The target is an SLH domain-containing protein from Gammaproteobacteria.

Target sequence, possibly a single domain: MGGKCDVPQYYDIDFPRFDETAQQIAHATGCGIIGDTSLIGAIKPHPVKGYLTRREAVFMAIQGTSLKVTKQEPDTVTVE

Starting antibody Fv, numbered sequentially along each chain: VH: QVQLQQPGAELVKPGASVKLSCKASGYTFTSYADHWVKQRPGRGLEWIGRISSLRGRTAYNEKFKSKATLTVDKPSSTAYMALSSLTSADSAVYYCARSPLVFGAQEFYWGQGTTLTVSS VL: QAVVTQESALTTSPGETVTLTCRSSTGAITYGNPANWVQEKPDHLFTGLIGGFGYRVPGVPARFSGSLIGDKAALTITGGQTEDEAIYFCALRYNGVLVFGGGTKLTVL

A model of the two together, with the target as the first chain:
Amino acid sequence: MGGKCDVPQYYDIDFPRFDETAQQIAHATGCGIIGDTSLIGAIKPHPVKGYLTRREAVFMAIQGTSLKVTKQEPDTVTVE
Amino acid sequence: QVQLQQPGAELVKPGASVKLSCKASGYTFTSYADHWVKQRPGRGLEWIGRISSLRGRTAYNEKFKSKATLTVDKPSSTAYMALSSLTSADSAVYYCARSPLVFGAQEFYWGQGTTLTVSS
Amino acid sequence: QAVVTQESALTTSPGETVTLTCRSSTGAITYGNPANWVQEKPDHLFTGLIGGFGYRVPGVPARFSGSLIGDKAALTITGGQTEDEAIYFCALRYNGVLVFGGGTKLTVL
Repeated sequence: MGGKCDVPQYYDIDFPRFDETAQQIAHATGCGIIGDTSLIGAIKPHPVKGYLTRREAVFMAIQGTSLKVTKQEPDTVTVE
Repeated sequence: QVQLQQPGAELVKPGASVKLSCKASGYTFTSYADHWVKQRPGRGLEWIGRISSLRGRTAYNEKFKSKATLTVDKPSSTAYMALSSLTSADSAVYYCARSPLVFGAQEFYWGQGTTLTVSS
Repeated sequence: QAVVTQESALTTSPGETVTLTCRSSTGAITYGNPANWVQEKPDHLFTGLIGGFGYRVPGVPARFSGSLIGDKAALTITGGQTEDEAIYFCALRYNGVLVFGGGTKLTVL
């Protein structure tokens, strides 16, 4: 049942903004991170470090924030 | 490619309200935001606001908060902007523009505009 | 509050490369606030050219590219053509609000 968001890779990301972090997690992977950049892009994310699937990286990025994963599909993760 | 269809013109009287439409056709995004922009000669482009397809959340330019109301009908892929208490200052070309709500891909697809004339 | 500044007019010739710029009054333009570029041709014909992070809208000719140059966003037209004569607007986001520059009138002689 795995999709493109379930491919693991090494991450070492510590950007001050969620939009830059989400872009770095998903760049050229086929894993889409869906969200309203105008509302949530500037939120400071948790650093993302370790050997993680792209999905796990998103969950790590939102730790300690007001953000939640509201929908999950094999190739997309929706954050609100 | 997504194409946004807007009526070419609307003629209304001062004090009335109007509801402008923006219908998407062709390939459409599952999650998107629709923006509305006002253009008058000599005044450049003014962003009115936008509406998200995710939860219908809006953000408005403060100048337009009491003038414009944005809605979206996801099944028909149609966005609407209602303008109230029209005056001659509301005469302008109004554009809709759609962008996908995917981080890293934030392009805009423009409608061709509706010319609104508010005349007594 | 925020002001987006563009050249008012530029002139180029067919085959030449020209660069249009976009400056924010609030500071350097970054990937956290990427510029969008739109072309206006006669009869209010608006065409999106460049989205965030330099993304070229599908169907836009390869001669159009977006980049960051110093503190500014830039639209480069490599090998400009007579049909590129138009007004070019830059747009930036500030706390969820989209602000347009005044537009650059590009003349191709």

All structures and binding changes described here are computational predictions, not measurements.

The first step pairs heavy-chain Q106E with light-chain N33A, and the predicted outcome is a more stable complex. Position 106, in CDR-H3, only grazes target Thr37 as either glutamine or glutamate, while position 33, in CDR-L1, makes no lasting contact either way. The contacts do not explain the gain, and neither mutation can be credited alone. Both enter the running best.

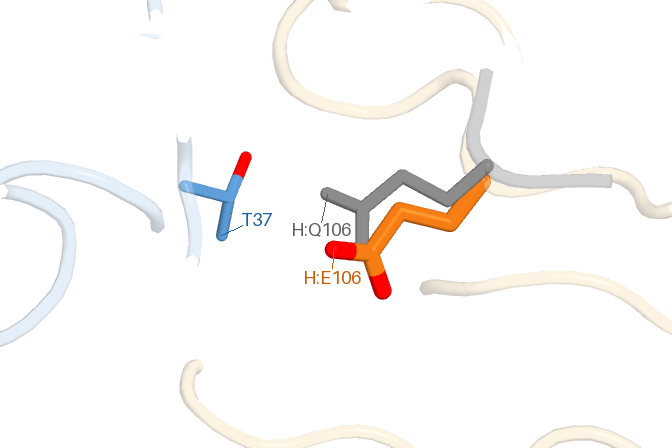
Heavy-chain Q106E beside target Thr37, with the old side chain gray, the new one orange and target residues blue. Throughout, dashed lines are the polar contacts of just the one model drawn; only those that persist from model to model count as bonds in the text.

If heavy-chain L54K is introduced, binding is expected to be severely impaired. Leu54, in CDR-H2, rests against target Glu80. A lysine might seem a natural partner for that acid, but the variant cannot be placed reliably on the target. The leucine's compact, branched shape may matter more than an added charge, and it stays.

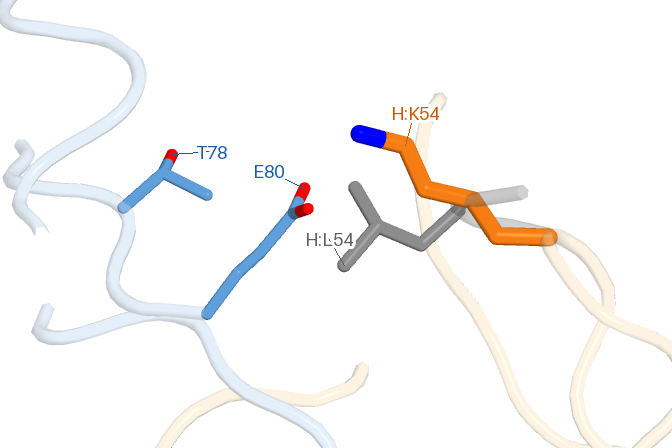
Heavy-chain L54K with target Thr78 and Glu80.

Heavy-chain F103S likely disfavors complex formation, and strongly. Phe103, in CDR-H3, nestles among target Phe18, Asp19, Ala22, Ile33, Ile34, Gly35, Thr37 and Ile40, with its backbone hydrogen-bonded to that of Ile33. With serine, no convincing complex emerges. A small polar side chain presumably leaves this largely hydrophobic pocket unfilled, so Phe103 is retained.

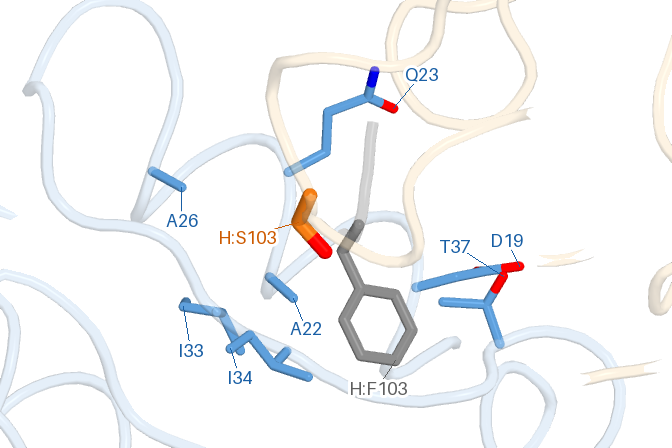
Heavy-chain F103S with target residues including Ala22, Ile33, Ile34 and Thr37.

Against the running best, the heavy-chain R55Y variant is predicted to bind far worse. Arg55, in CDR-H2, lies along target Glu80 and forms a salt bridge with it. Tyrosine offers bulk but no positive charge, and the binding mode becomes uncertain. Losing the ion pair is the plausible cause, and the arginine remains.

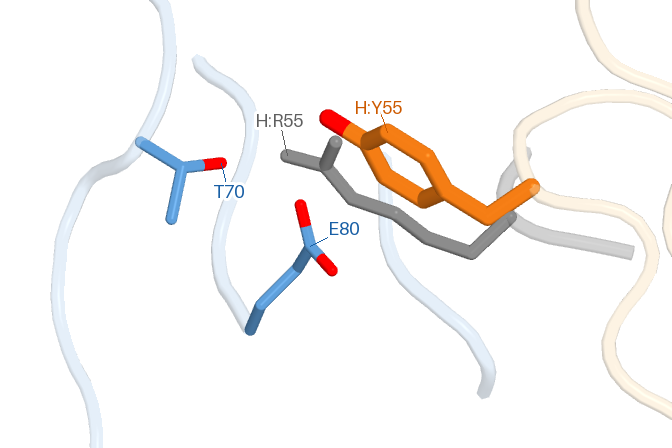
Heavy-chain R55Y, laid onto the earlier design's pose, with target Thr70 and Glu80.

Combining heavy-chain G104Q with light-chain Y31T destabilizes the modelled complex. Gly104, in CDR-H3, only brushes target Gln23. The glutamine packs against Gln23, Ala26 and His27, hydrogen-bonds to the backbone of Cys31 and Ile33, and uses its own backbone to bond to Gln23. Position 31, in CDR-L1, stays at the fringe of target Glu20, and light-chain Arg93 gains a salt bridge to target Asp19. The richer contacts do not account for the loss, which could come from either mutation. Neither is kept.

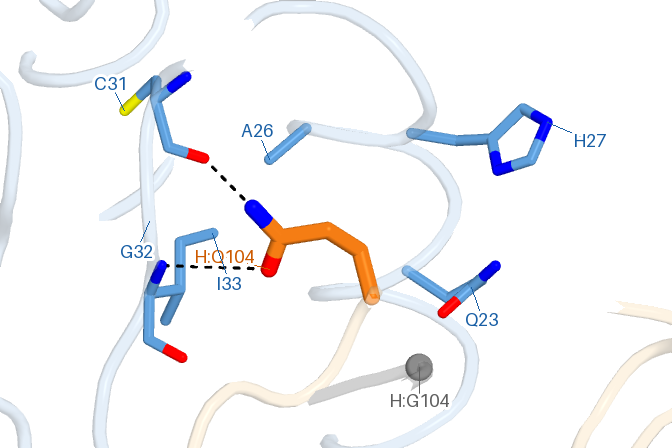
Heavy-chain G104Q with target residues including Gln23, Ala26, His27, Cys31 and Ile33.

With heavy-chain L101F, the forecast for binding is a major impairment. Leu101, in CDR-H3, makes a main-chain hydrogen bond with target Gly35 and leans on Asp36. The phenylalanine variant finds no dependable pose. Where the backbones approach so closely, a rigid ring may be hard to accommodate. Leu101 stays.

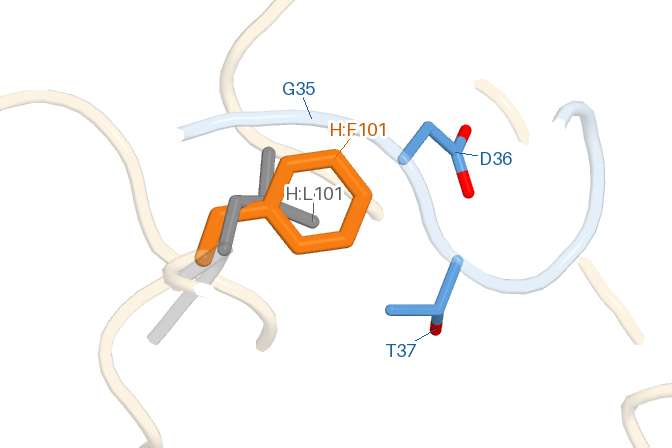
Heavy-chain L101F with target Gly35, Asp36 and Thr37.

Heavy-chain S52G together with F103L likely works against complex formation. Position 52, in CDR-H2, hardly reaches target Asp36 before or after. Leu103 keeps the backbone bond to target Ile33 and much of the pocket, but no longer packs against Ile33 and Ile34. Light-chain Phe53 and Arg93 gain packing and a salt bridge, respectively, with target Asp19. Leucine may be an incomplete substitute for the ring, though the glycine could also contribute. The pair is dropped.

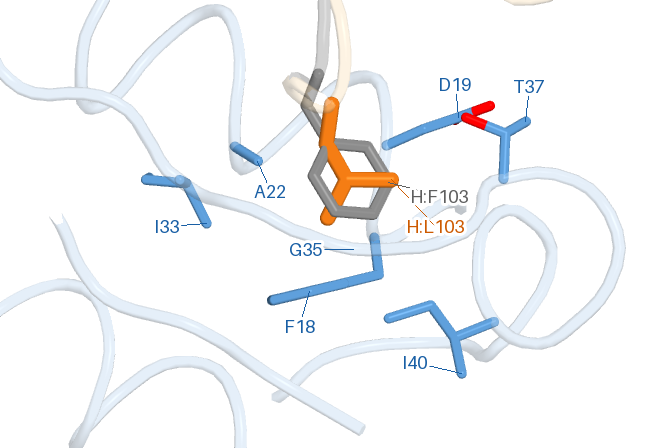
Heavy-chain F103L with target residues including Phe18, Ala22, Ile33 and Ile40.

The variant carrying heavy-chain S52N and R57K is predicted to bind better than the running best. Where serine only skirted target Asp36, Asn52 packs against it and forms a hydrogen bond, a natural role for an amide beside a carboxylate. Lys57, also in CDR-H2, lies on target Leu39 as the arginine did. The new bond is an attractive explanation, but this step cannot separate the mutations. Both are carried forward.

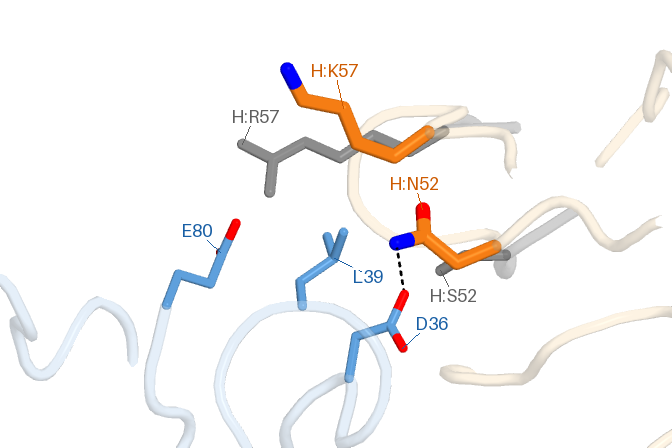
Heavy-chain S52N and R57K with target Asp36, Leu39 and Glu80.

The computed outcome of heavy-chain N52S is a less stable complex. The hydrogen bond and packing with target Asp36 disappear. Elsewhere, the heavy-chain Gly104 backbone gains a bond to target Gln23, while light-chain Phe53 loses its packing there. Since Lys57 is still present, this reversion isolates the value of Asn52, which probably lies in its longer reach. The asparagine is kept.

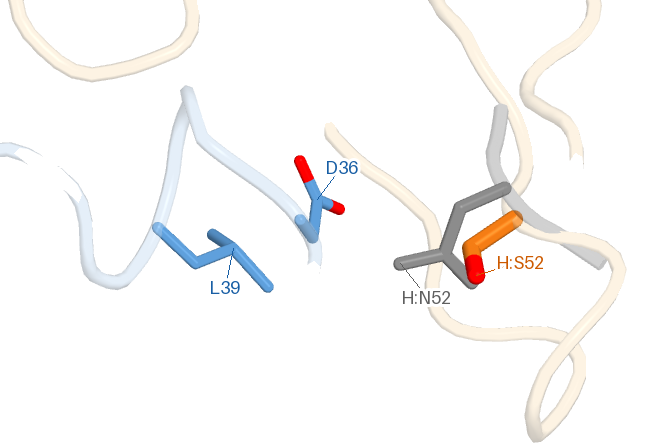
Heavy-chain N52S with target Asp36 and Leu39.

If heavy-chain N52S is accompanied by light-chain Y31E, binding is again expected to suffer. Ser52 gives up the bond to target Asp36. Tyr31, which packs against target Glu20 in the running best, becomes a carboxylate close to a like charge. Repulsion is plausible, but the reversion is already unfavorable alone, so the glutamate's share is unclear. Neither is adopted.

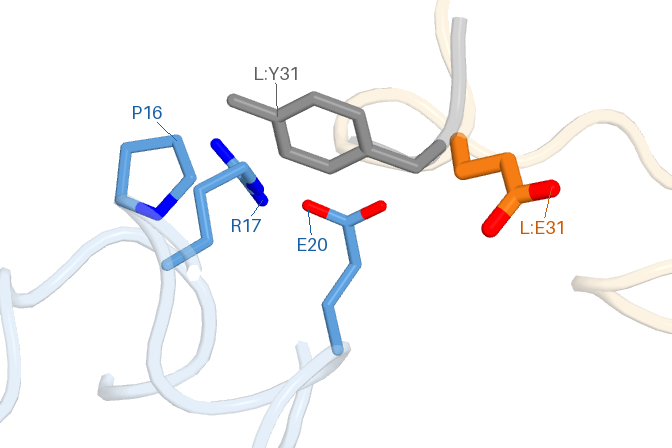
Light-chain Y31E with target Pro16, Arg17 and Glu20.

Heavy-chain A105R likely favors complex formation. Neither alanine nor arginine at this CDR-H3 position holds a persistent contact with the target, although heavy-chain Leu101 now packs against target Gly35. The effect may be indirect, through loop conformation or long-range attraction to the target's acidic residues. Arg105 joins the running best.

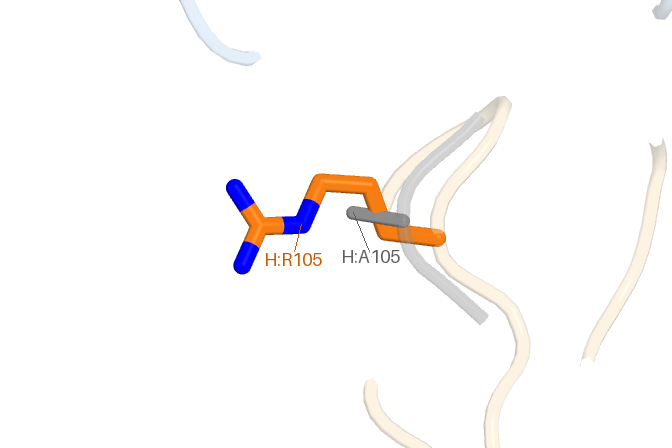
Heavy-chain A105R, with no target residue close enough to be drawn.

Set against this design, the heavy-chain L54F variant has much poorer predicted binding. The ring packs against target Glu80 as the leucine did, but heavy-chain Arg55 loses its packing on Glu80 and Leu101 its packing on Gly35. The extra bulk seems to disturb the surrounding fit, so Leu54 remains.

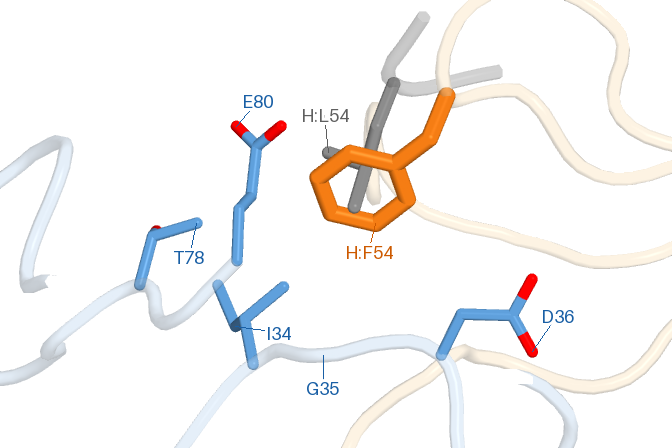
Heavy-chain L54F with target residues including Ile34, Thr78 and Glu80.

For heavy-chain L54Y, the prediction is a strongly destabilized complex. The leucine's contact with target Glu80 gives way to a variant with no well-defined pose. Lysine, phenylalanine and tyrosine differ in chemistry but all extend farther than leucine, which suggests that space is limiting. The running best is unchanged.

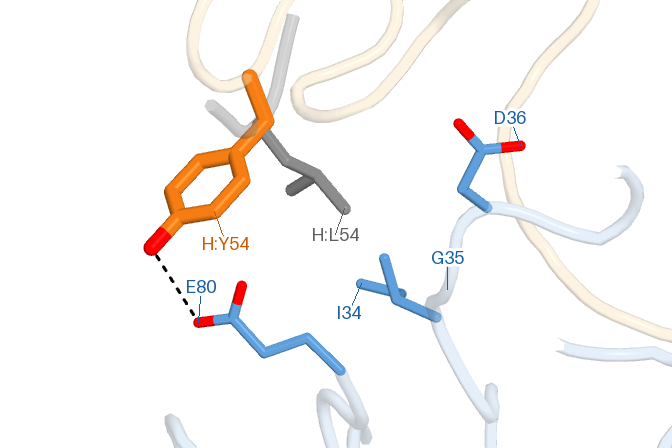
Heavy-chain L54Y with target Ile34, Gly35, Asp36 and Glu80.

Introduce light-chain G32P, and the computed verdict for binding is improvement. Gly32, in CDR-L1, makes a backbone hydrogen bond to target Arg17. Proline lacks that bond and only skims Glu20, and heavy-chain Leu101 also loses its packing on target Gly35. The contacts therefore do not explain the gain, though proline may stiffen the loop in a useful conformation. Pro32 is carried forward.

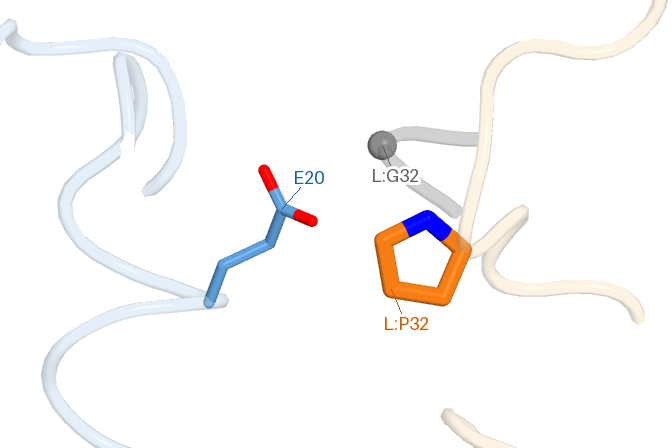
Light-chain G32P beside target Glu20, with the old binder laid onto the new pose.

Heavy-chain N52G with V102P likely disfavors complex formation by a wide margin. Asn52 hydrogen-bonds to target Asp36, while Val102, in CDR-H3, lightly touches the stretch from target Gly32 to Gly35. The double mutant has no credible placement. Glycine removes the amide, and proline could distort the backbone between heavy-chain Leu101 and Phe103, both of which bond to the target's main chain. Either may be responsible, and both are discarded.

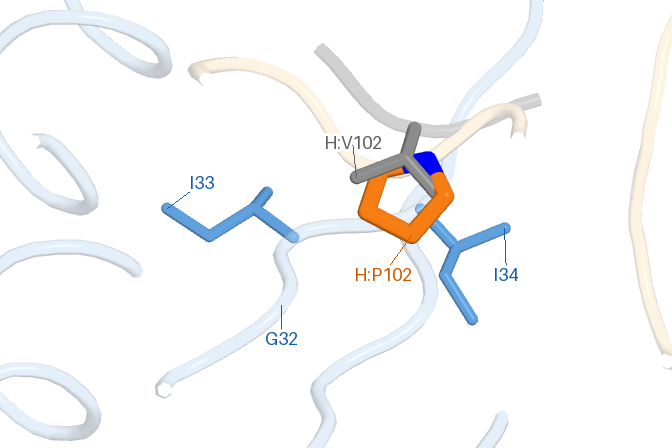
Heavy-chain V102P with target Gly32, Ile33 and Ile34.

The variant with heavy-chain G104F and light-chain G96I is predicted to bind far worse than the running best. Each glycine sits just within reach of the target. Phe104 now packs against target Gln23 and Ala26, and Ile96, in CDR-L3, against Ser38. Meanwhile, heavy-chain Glu106 loses packing it has acquired on target Thr37, and light-chain Phe53 loses its packing on Glu20. The added bulk may shift the partners, though the blame cannot be divided. Both glycines stay.

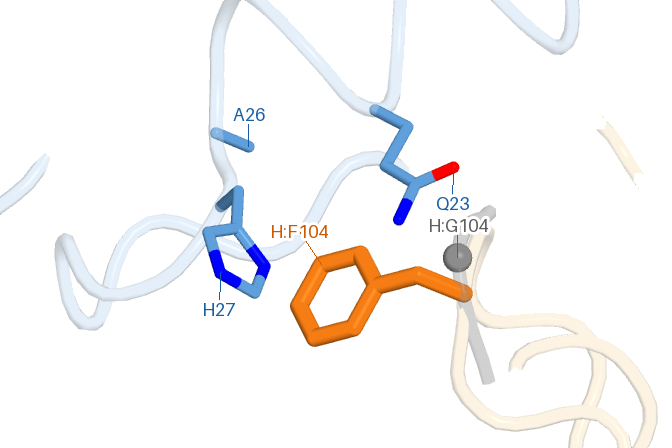
Heavy-chain G104F with target Gln23, Ala26 and His27.

The best design overall carries heavy-chain S52N, R57K, A105R and Q106E with light-chain G32P and N33A. Its interface is modelled with confidence, and its predicted binding is far better than at the start.

Final sequences: VH: QVQLQQPGAELVKPGASVKLSCKASGYTFTSYADHWVKQRPGRGLEWIGRINSLRGKTAYNEKFKSKATLTVDKPSSTAYMALSSLTSADSAVYYCARSPLVFGREEFYWGQGTTLTVSS VL: QAVVTQESALTTSPGETVTLTCRSSTGAITYPAPANWVQEKPDHLFTGLIGGFGYRVPGVPARFSGSLIGDKAALTITGGQTEDEAIYFCALRYNGVLVFGGGTKLTVL

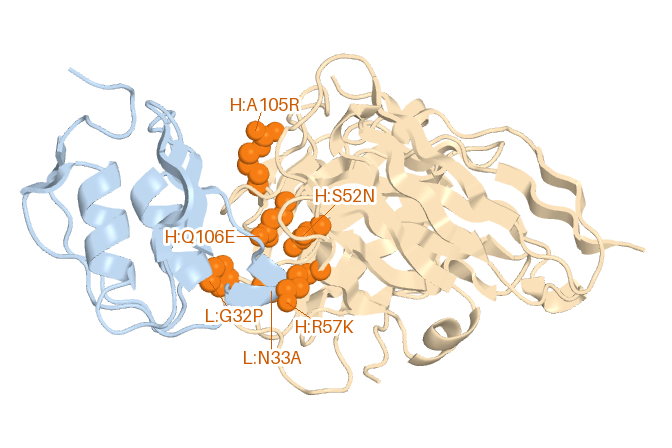
The whole final complex, with the target pale blue, the binder pale orange and side chains that differ from the start as orange spheres.

For this target, the predictions favor a large hydrophobic side chain at heavy-chain 103, with phenylalanine the best of those tried, in the pocket around target Phe18, Ala22, Ile33, Ile34 and Ile40. Heavy-chain Leu101 and Phe103 should keep their backbone bonds to target Gly35 and Ile33. The target's acids call for positive or hydrogen-bonding partners: heavy-chain Arg50 and Asn52 at Asp36, and Arg55 at Glu80, with leucine at 54.

Around this core, heavy-chain Lys57 covers target Leu39 and Glu106 hydrogen-bonds to Thr37, while light-chain Phe53 packs on Asp19, Glu20 and Gln23 and Arg93 bonds to Ser38. Heavy-chain Arg105 and light-chain Pro32 are favored despite little or no direct contact.

The predictions argue against longer side chains at heavy-chain 54, phenylalanine at 101, shrinking 52 or 103, and removing the charge at 55. Enlarging heavy-chain Gly104 or light-chain Gly96, putting proline at heavy-chain 102, and placing an acid near target Glu20 also look risky, although these were tried only alongside other mutations. Added contacts alone are a poor guide to predicted binding here.